# Designing a minibinder against a Weeksellaceae thioredoxin family protein

The target is a thioredoxin family protein from Weeksellaceae.

Target sequence: MSQKFQEIINSERPVLIDFFATWCQPCKIQSSVLNTVKENVGEGARIIKVDVDQYPALAAQYGVRGVPTLAVFKNGELL

Starting binder: REEEEAYFPGLNVAIRITITPGVIIINFRYYDEDDDEGRRERRRRGARAMRRFALRIRDPLVRLVLLPFARKNQ

Computed backbone of the complex, before any changes:
Amino acid sequence: MSQKFQEIINSERPVLIDFFATWCQPCKIQSSVLNTVKENVGEGARIIKVDVDQYPALAAQYGVRGVPTLAVFKNGELL
Amino acid sequence: REEEEAYFPGLNVAIRITITPGVIIINFRYYDEDDDEGRRERRRRGARAMRRFALRIRDPLVRLVLLPFARKNQ
């Protein structure tokens, strides 16, 4: 799982990760925001949802202390 | 590492952006509507922080994410 995650974020396109939880009511708002982003970027970026209860170590790795939290990965543009 | 935070009163949410090598983290803290004193203080603080926030956020994906919050909060 973590090896596949690394392959995803190292892709040629920017990747937007939506860290969410099923108990998180405000996370519903994030779905609308992500739809707007997707409409504007099309295939220019990849959008992935990650349930923090299923992948707590991954969430902890990036300092995700609460939901909703978005992470933007830009391979080749990050220092 | 760089961190910026702004409050968007229309949805009663504080948005914190952390810029690190390799990733930009955007955290959303939504507040309850029945906290009038806290909301007034966050609104006052948010106006000044919003100017700094807008000047420092250059990433086009991050700006797209923030756009609905900024428009609704005018």

All structures and effects on binding below are computed, not measured.

## I26→L + Y30→W + L64→R

Once this variant is adopted, the binder is predicted to bind about as before. On its third strand, L26 keeps the backbone hydrogen bond to target L70 and adds side-chain contact. W30, another large aromatic, still covers target P26, I29 and P68 and bonds to Q30. On the second helix, R64 only grazes target N40 and V41. The starting binder remains the working design.

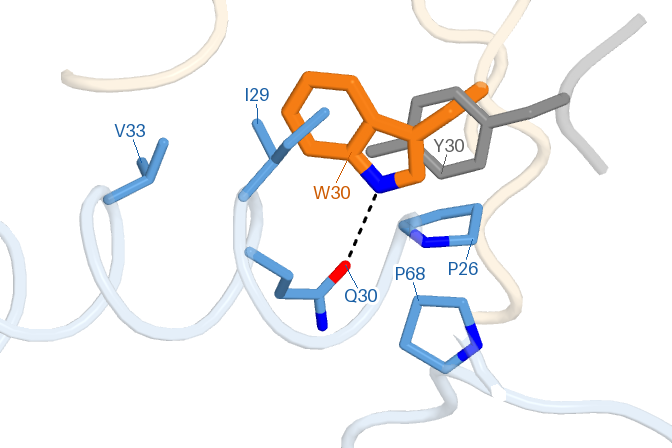
Y30→W near target P26, I29, Q30 and P68, with the old side chain gray, the new one orange and target residues blue. The close-ups each come from a single predicted structure, whose polar contacts are dashed; the text goes by what most predictions agree on, which may be fewer bonds.

## L61→M + V62→T + F69→I

Were the binder to take on these helix replacements, the predicted result would be essentially unchanged binding. Flexible M61 reaches target L16 and V72 as well as P14 and A45. T62 stays marginal, and I69 still meets target V33. Binder L64 loses target N40, and nothing is carried forward.

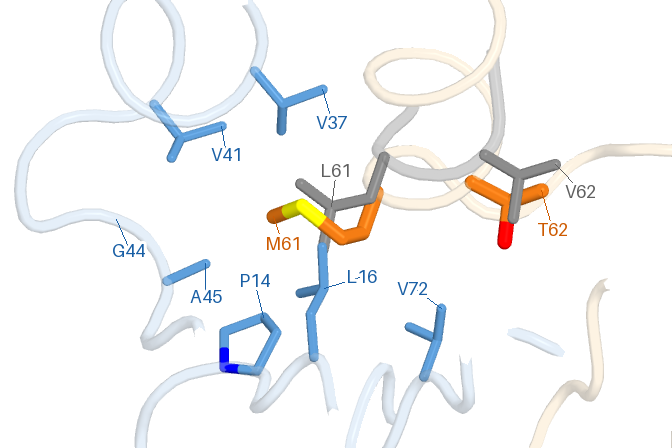
L61→M + V62→T near target P14, L16, A45 and V72.

## F28→N + Y30→A + F69→L

Once these replacements are made, the predicted interaction is severely undermined, with no reliable pose. Three aromatic rings disappear: F28 lay against target Q30, P68 and L70, Y30 against P26, I29 and P68, and F69 against V33. Smaller side chains probably leave this largely nonpolar surface uncovered.

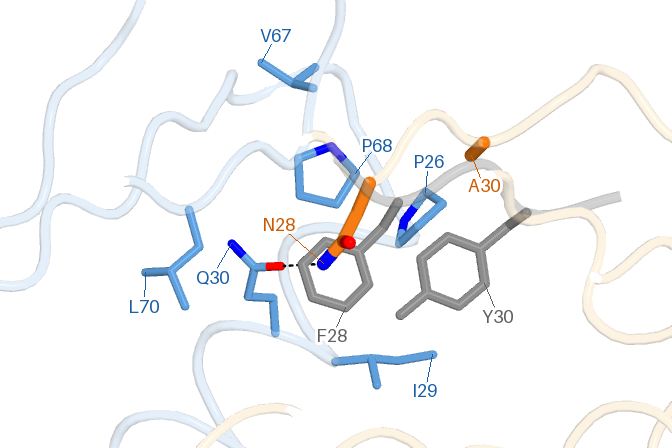
F28→N + Y30→A near target P26, Q30, P68 and L70.

## P21→L + P60→D + V65→T

This variant is dropped: predicted binding is far worse, and its placement is uncertain. The prolines had little target contact but may shape the binder's loop and helix start. Threonine also puts a hydroxyl where V65 met hydrophobic target L70.

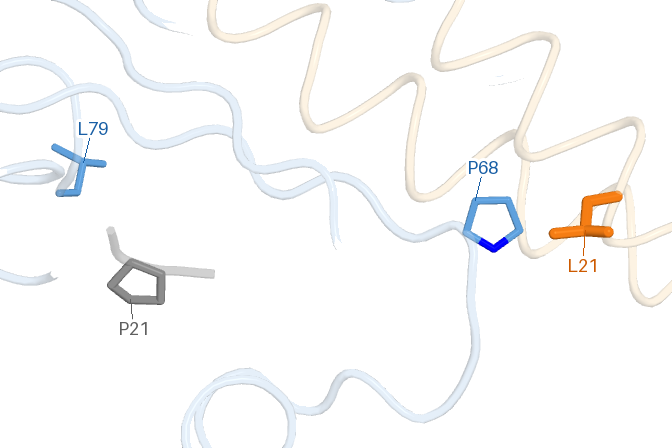
P21→L, laid onto the earlier design's pose, near target P68 and L79.

## V23→F + I24→W + F28→K

The computed verdict is greatly reduced binding, with no dependable complex. All three sit on the strand that pairs with the target, where V23 touched target F73 and I24 bonded to the V72 backbone. Added bulk may crowd this pairing, while lysine brings charge to the nonpolar site F28 filled.

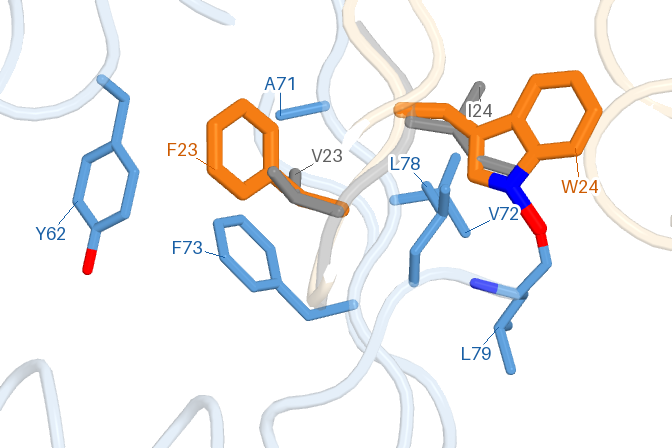
V23→F + I24→W near target A71, V72 and F73.

## I26→L + Y30→V + L64→Q

This variant is predicted to show weaker binding than the working design. V30 still touches target P26 and I29 but loses P68 and the Q30 hydrogen bond. Q64 gains a hydrogen bond to target N40, and L26 behaves as it did earlier. The lost ring at 30 is a plausible cause.

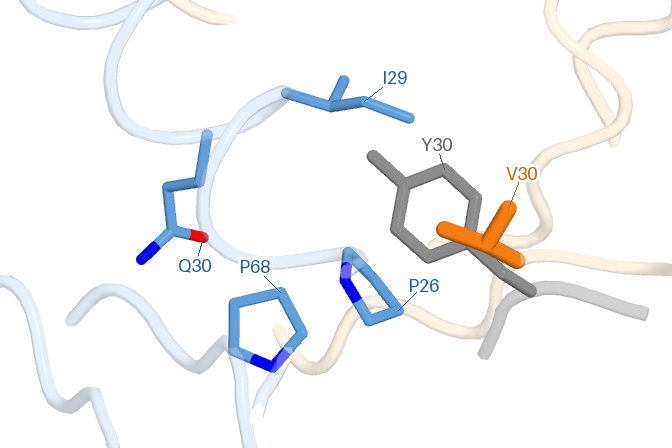
Y30→V near target P26, I29, Q30 and P68.

## L61→I + L64→F + V65→I

With this variant adopted, the binder is predicted to bind far more loosely and finds no convincing pose. The original helix residues met target P14, A45, N40 and L70. All the replacements are hydrophobic, which suggests that shape matters too on this face.

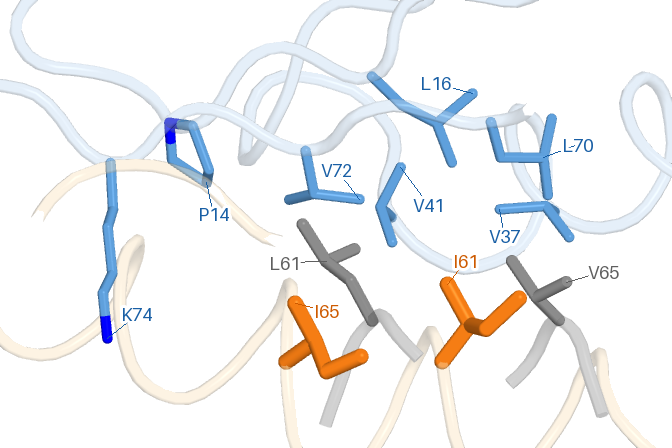
L61→I + V65→I near target P14, V37, V41 and L70.

## F28→Y + L61→Y

Were the binder to take on both tyrosines, the result would be improved binding in the model. Y28 keeps target Q30 and the backbone bond to P68, though it loses L70. Y61 spans target P14, V72, K74 and L78, and hydrogen bonds to the backbone of G76 and L78. Tyrosine's mix of ring and hydroxyl may suit these sites, though neither replacement is tested alone. This becomes the working design.

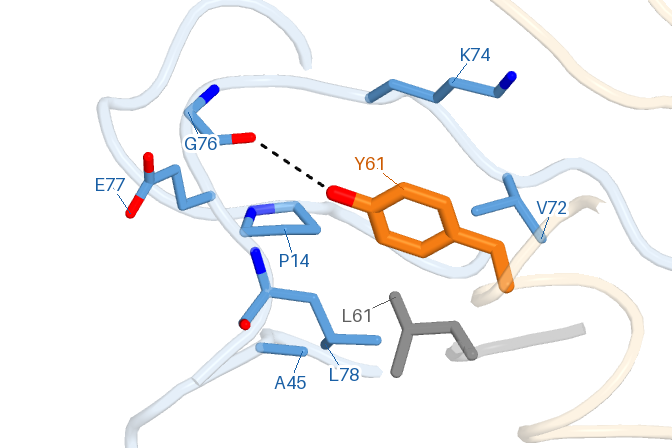
L61→Y near target P14, V72, K74, G76 and L78.

## N27→R + K72→Q

Once these are made, the modelled interaction is weakened. Binder R27 trades a hydrogen bond with target T69 for one with the G63 backbone. Q72 loses the lysine's hold on target S32 and V33, and binder G22 loses its backbone bond to target K74. These losses may outweigh the new contacts.

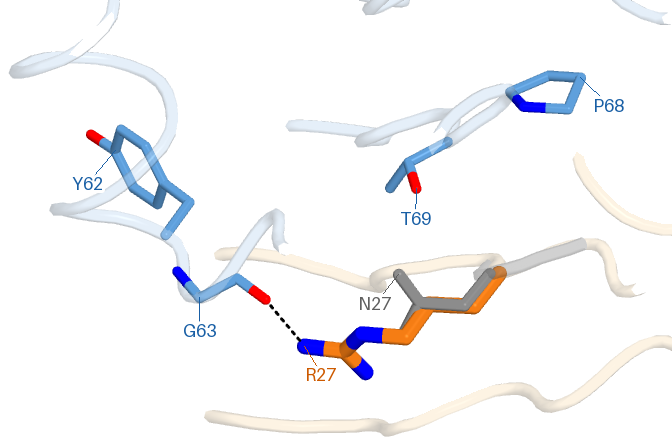
N27→R near target G63 and T69.

## T20→I + Y30→W + P60→K

This variant is set aside, with much poorer predicted binding and no trustworthy pose. Binder T20 and P60 only brushed the target, and W30 was tolerated earlier. Contacts explain little here, but losing the proline may disturb the helix start.

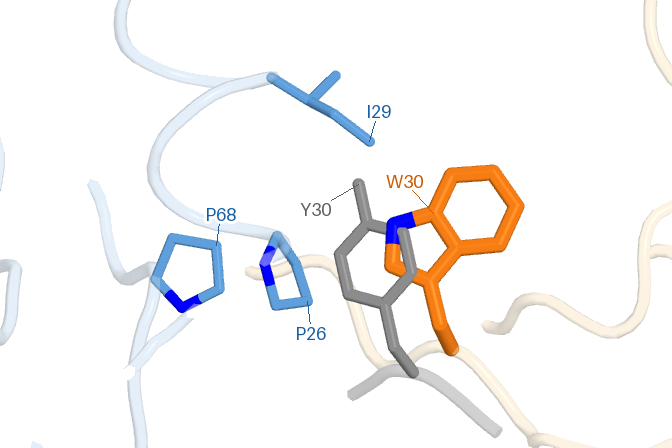
Y30→W, laid onto the earlier design's pose, near target P26, I29 and P68.

## I26→V + Y28→L + F69→W

The verdict from the model is sharply reduced binding. V26 and L28 keep their backbone bonds, but V26 loses side-chain contact with target L70, and L28 with Q30 and P68. W69 adds target I29. Strand pairing apparently needs side chains large enough to fill the space beside it.

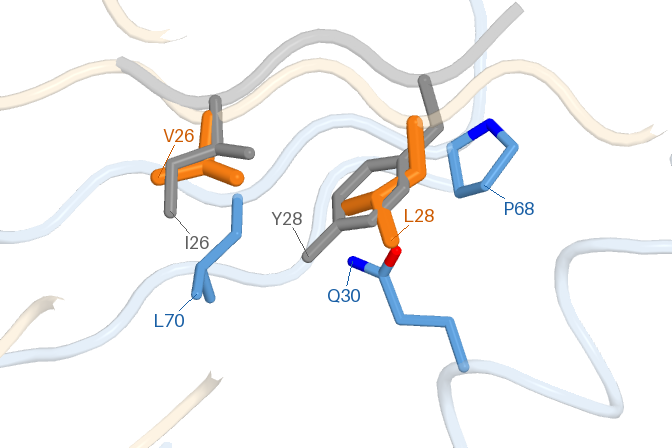
I26→V + Y28→L near target Q30, P68 and L70.

## I24→M + N27→R + P68→N

This variant is predicted to bind more strongly than the working design, and it takes over that role. M24 keeps the backbone bond to target V72, R27 only skims P68 and T69, and N68 settles against T36. Binder Y61 shifts toward target L16 and V41. Removing a proline from within the helix may help it seat, though the contacts give no clear explanation.

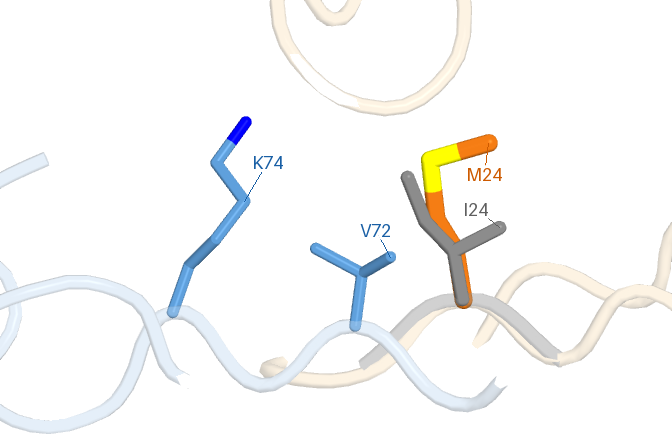
I24→M near target V72 and K74.

## M24→G + D59→E + N68→K

Once this variant is adopted, predicted binding is much looser and the pose is unresolved. Glycine may slacken the strand where it pairs with target V72. Longer E59 may misalign the salt bridge to target K74, and K68 replaces a residue that touched T36.

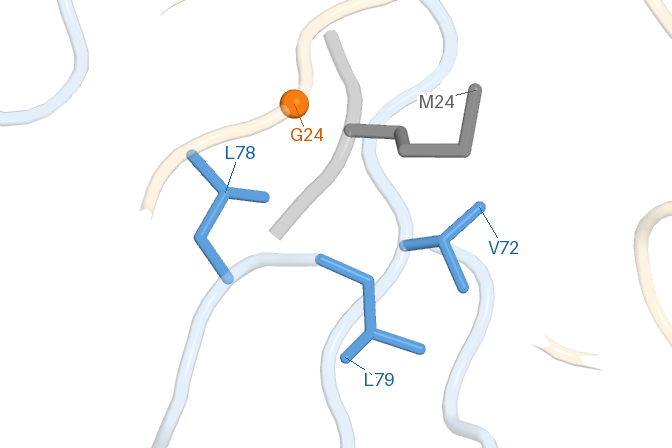
M24→G near target V72, L78 and L79.

## I25→M + L64→V + K72→G

Were these replacements made, the predicted result would be a loss in binding strength. M25 rests against target A71, and V64 still reaches V37. Glycine, however, gives up the lysine's hydrogen bonds to target S32 and T36 and its contact with V33, probably loosening the helix's end.

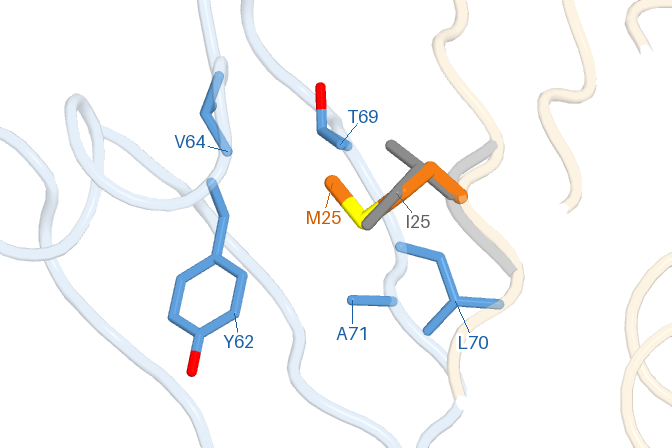
I25→M near target Y62, T69, L70 and A71.

## Y28→F + L64→R

With this pair made, the computed interaction is badly undermined. F28 keeps the ring contacts but lacks the hydrogen bond that Y28 now makes to target Q30. R64 lays a charged side chain across target V37, N40 and V41. Both residues were tolerated earlier, so their cost seems to depend on context.

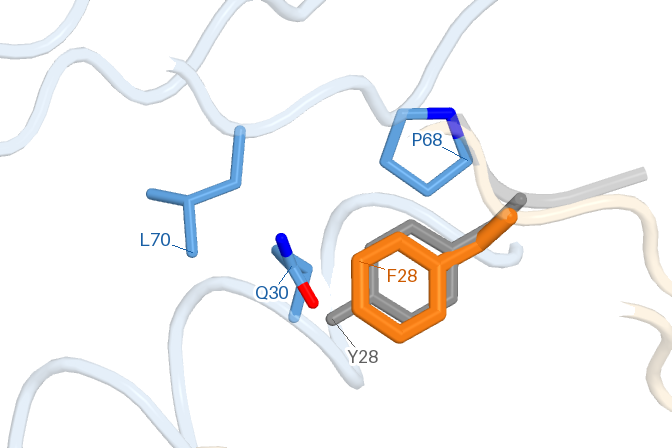
Y28→F near target Q30, P68 and L70.

## M24→W + F69→L + K72→H

This variant is discarded, as it is predicted to bind far worse. W24 retains the backbone bond to target V72, while L69 loses I29. H72 touches target I29 and V33 but bonds to neither S32 nor T36, suggesting that a long, flexible polar side chain serves those hydroxyls better.

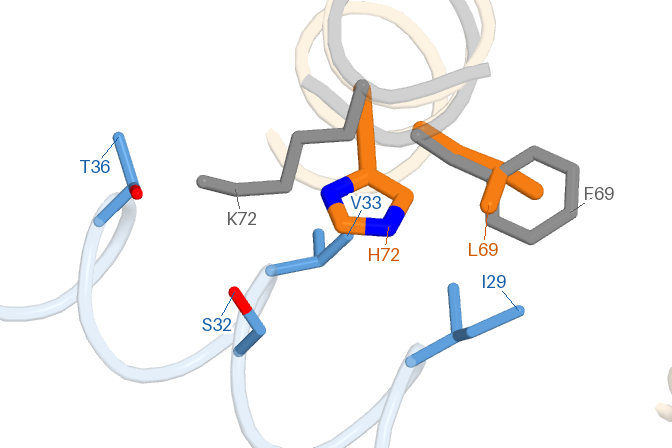
F69→L + K72→H near target I29, S32, V33 and T36.

## I19→R + Y61→L + K72→Q

The predicted verdict is improved binding, and this becomes the working design. R19, on the second strand, gains contact with target L79. Restored L61 fits against target L16 and A45, and Q72 now holds both hydrogen bonds to S32 and T36. Binder P21 also reaches target L78, and G22 bonds to the E77 backbone, so a longer interface may explain the gain.

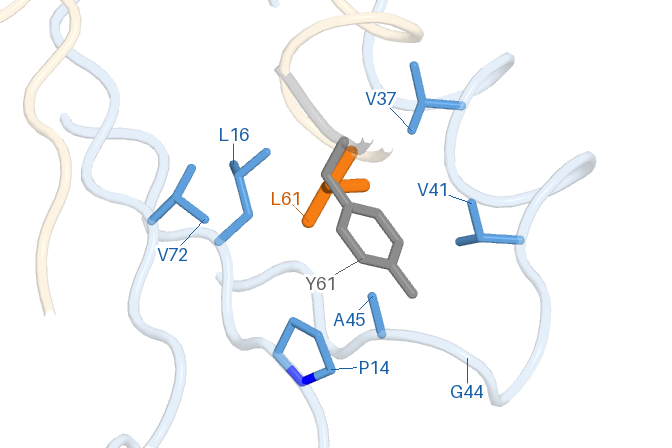
Y61→L near target P14, L16, V41 and A45.

## M24→K + D59→E + P60→S

This variant is expected to bind far more weakly, and the model cannot place it reliably. Lysine brings charge where M24 touched hydrophobic target L79. E59 again alters the partner of target K74, and S60 removes the proline at the helix start. Any of these could contribute.

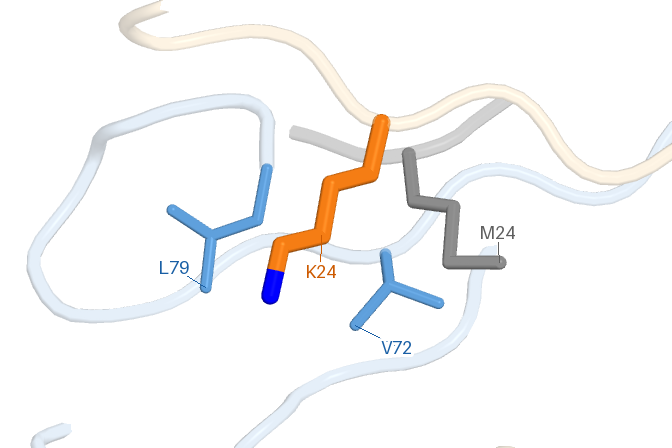
M24→K near target V72 and L79.

## Y30→R + R71→Y

Once this variant is adopted, the binder is predicted to bind far more loosely. R30 abandons target P26 and P68 and only brushes I29, while Y71 makes no lasting contact. Binder Y28 loses its backbone bond to target P68, and R27 approaches the like-charged target R65. The missing ring probably unsettles this end of the strand.

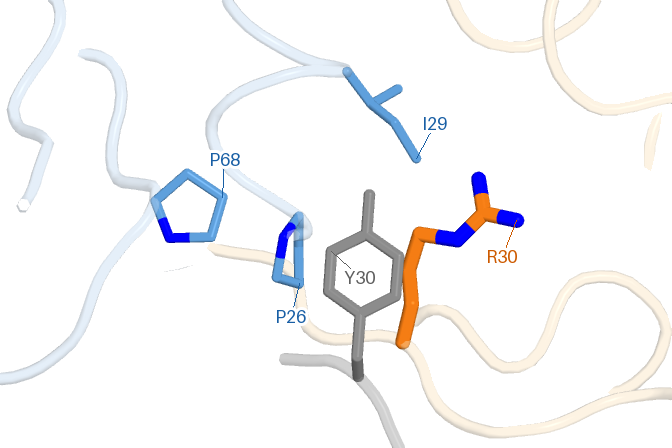
Y30→R near target P26, I29 and P68.

## What this target wants from a binder

The best design carries I19→R + I24→M + N27→R + F28→Y + P68→N + K72→Q. It is predicted to bind far better than the starting binder, with a confidently modelled interface.

Final binder: REEEEAYFPGLNVAIRITRTPGVMIIRYRYYDEDDDEGRRERRRRGARAMRRFALRIRDPLVRLVLLNFARQNQ

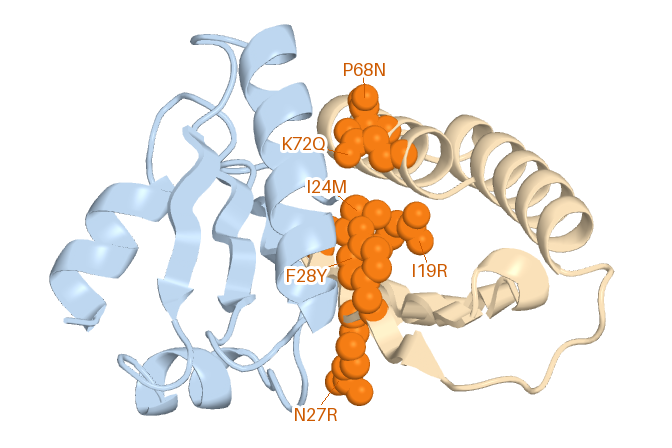
The final complex, with the target pale blue, the binder pale orange and side chains that differ from the start as orange spheres.

The predictions favor a strand whose backbone at binder positions 24, 26 and 28 pairs with target V72, L70 and P68, extended by G22 bonding to K74 and E77. They favor medium hydrophobic side chains at 23 through 26 and aromatic rings at 28 and 30, covering target P26, P68 and L70. Tyrosine at 28 can also bond to target Q30.

Along the helix, they favor hydrophobic L61, L64, V65 and F69 against target L16, A45, V37, L34, I29 and V33. Position 72 suits a long polar residue that reaches target S32 and T36, and D59 supplies a salt bridge to K74.

They disfavor small or charged residues at 28 and 30, glycine, lysine or tryptophan at 24, and changes to D59 or P60. Because replacements always came in groups, these preferences are inferences, and context matters: N27→R and K72→Q weaken predicted binding as a pair, yet both appear in the best design.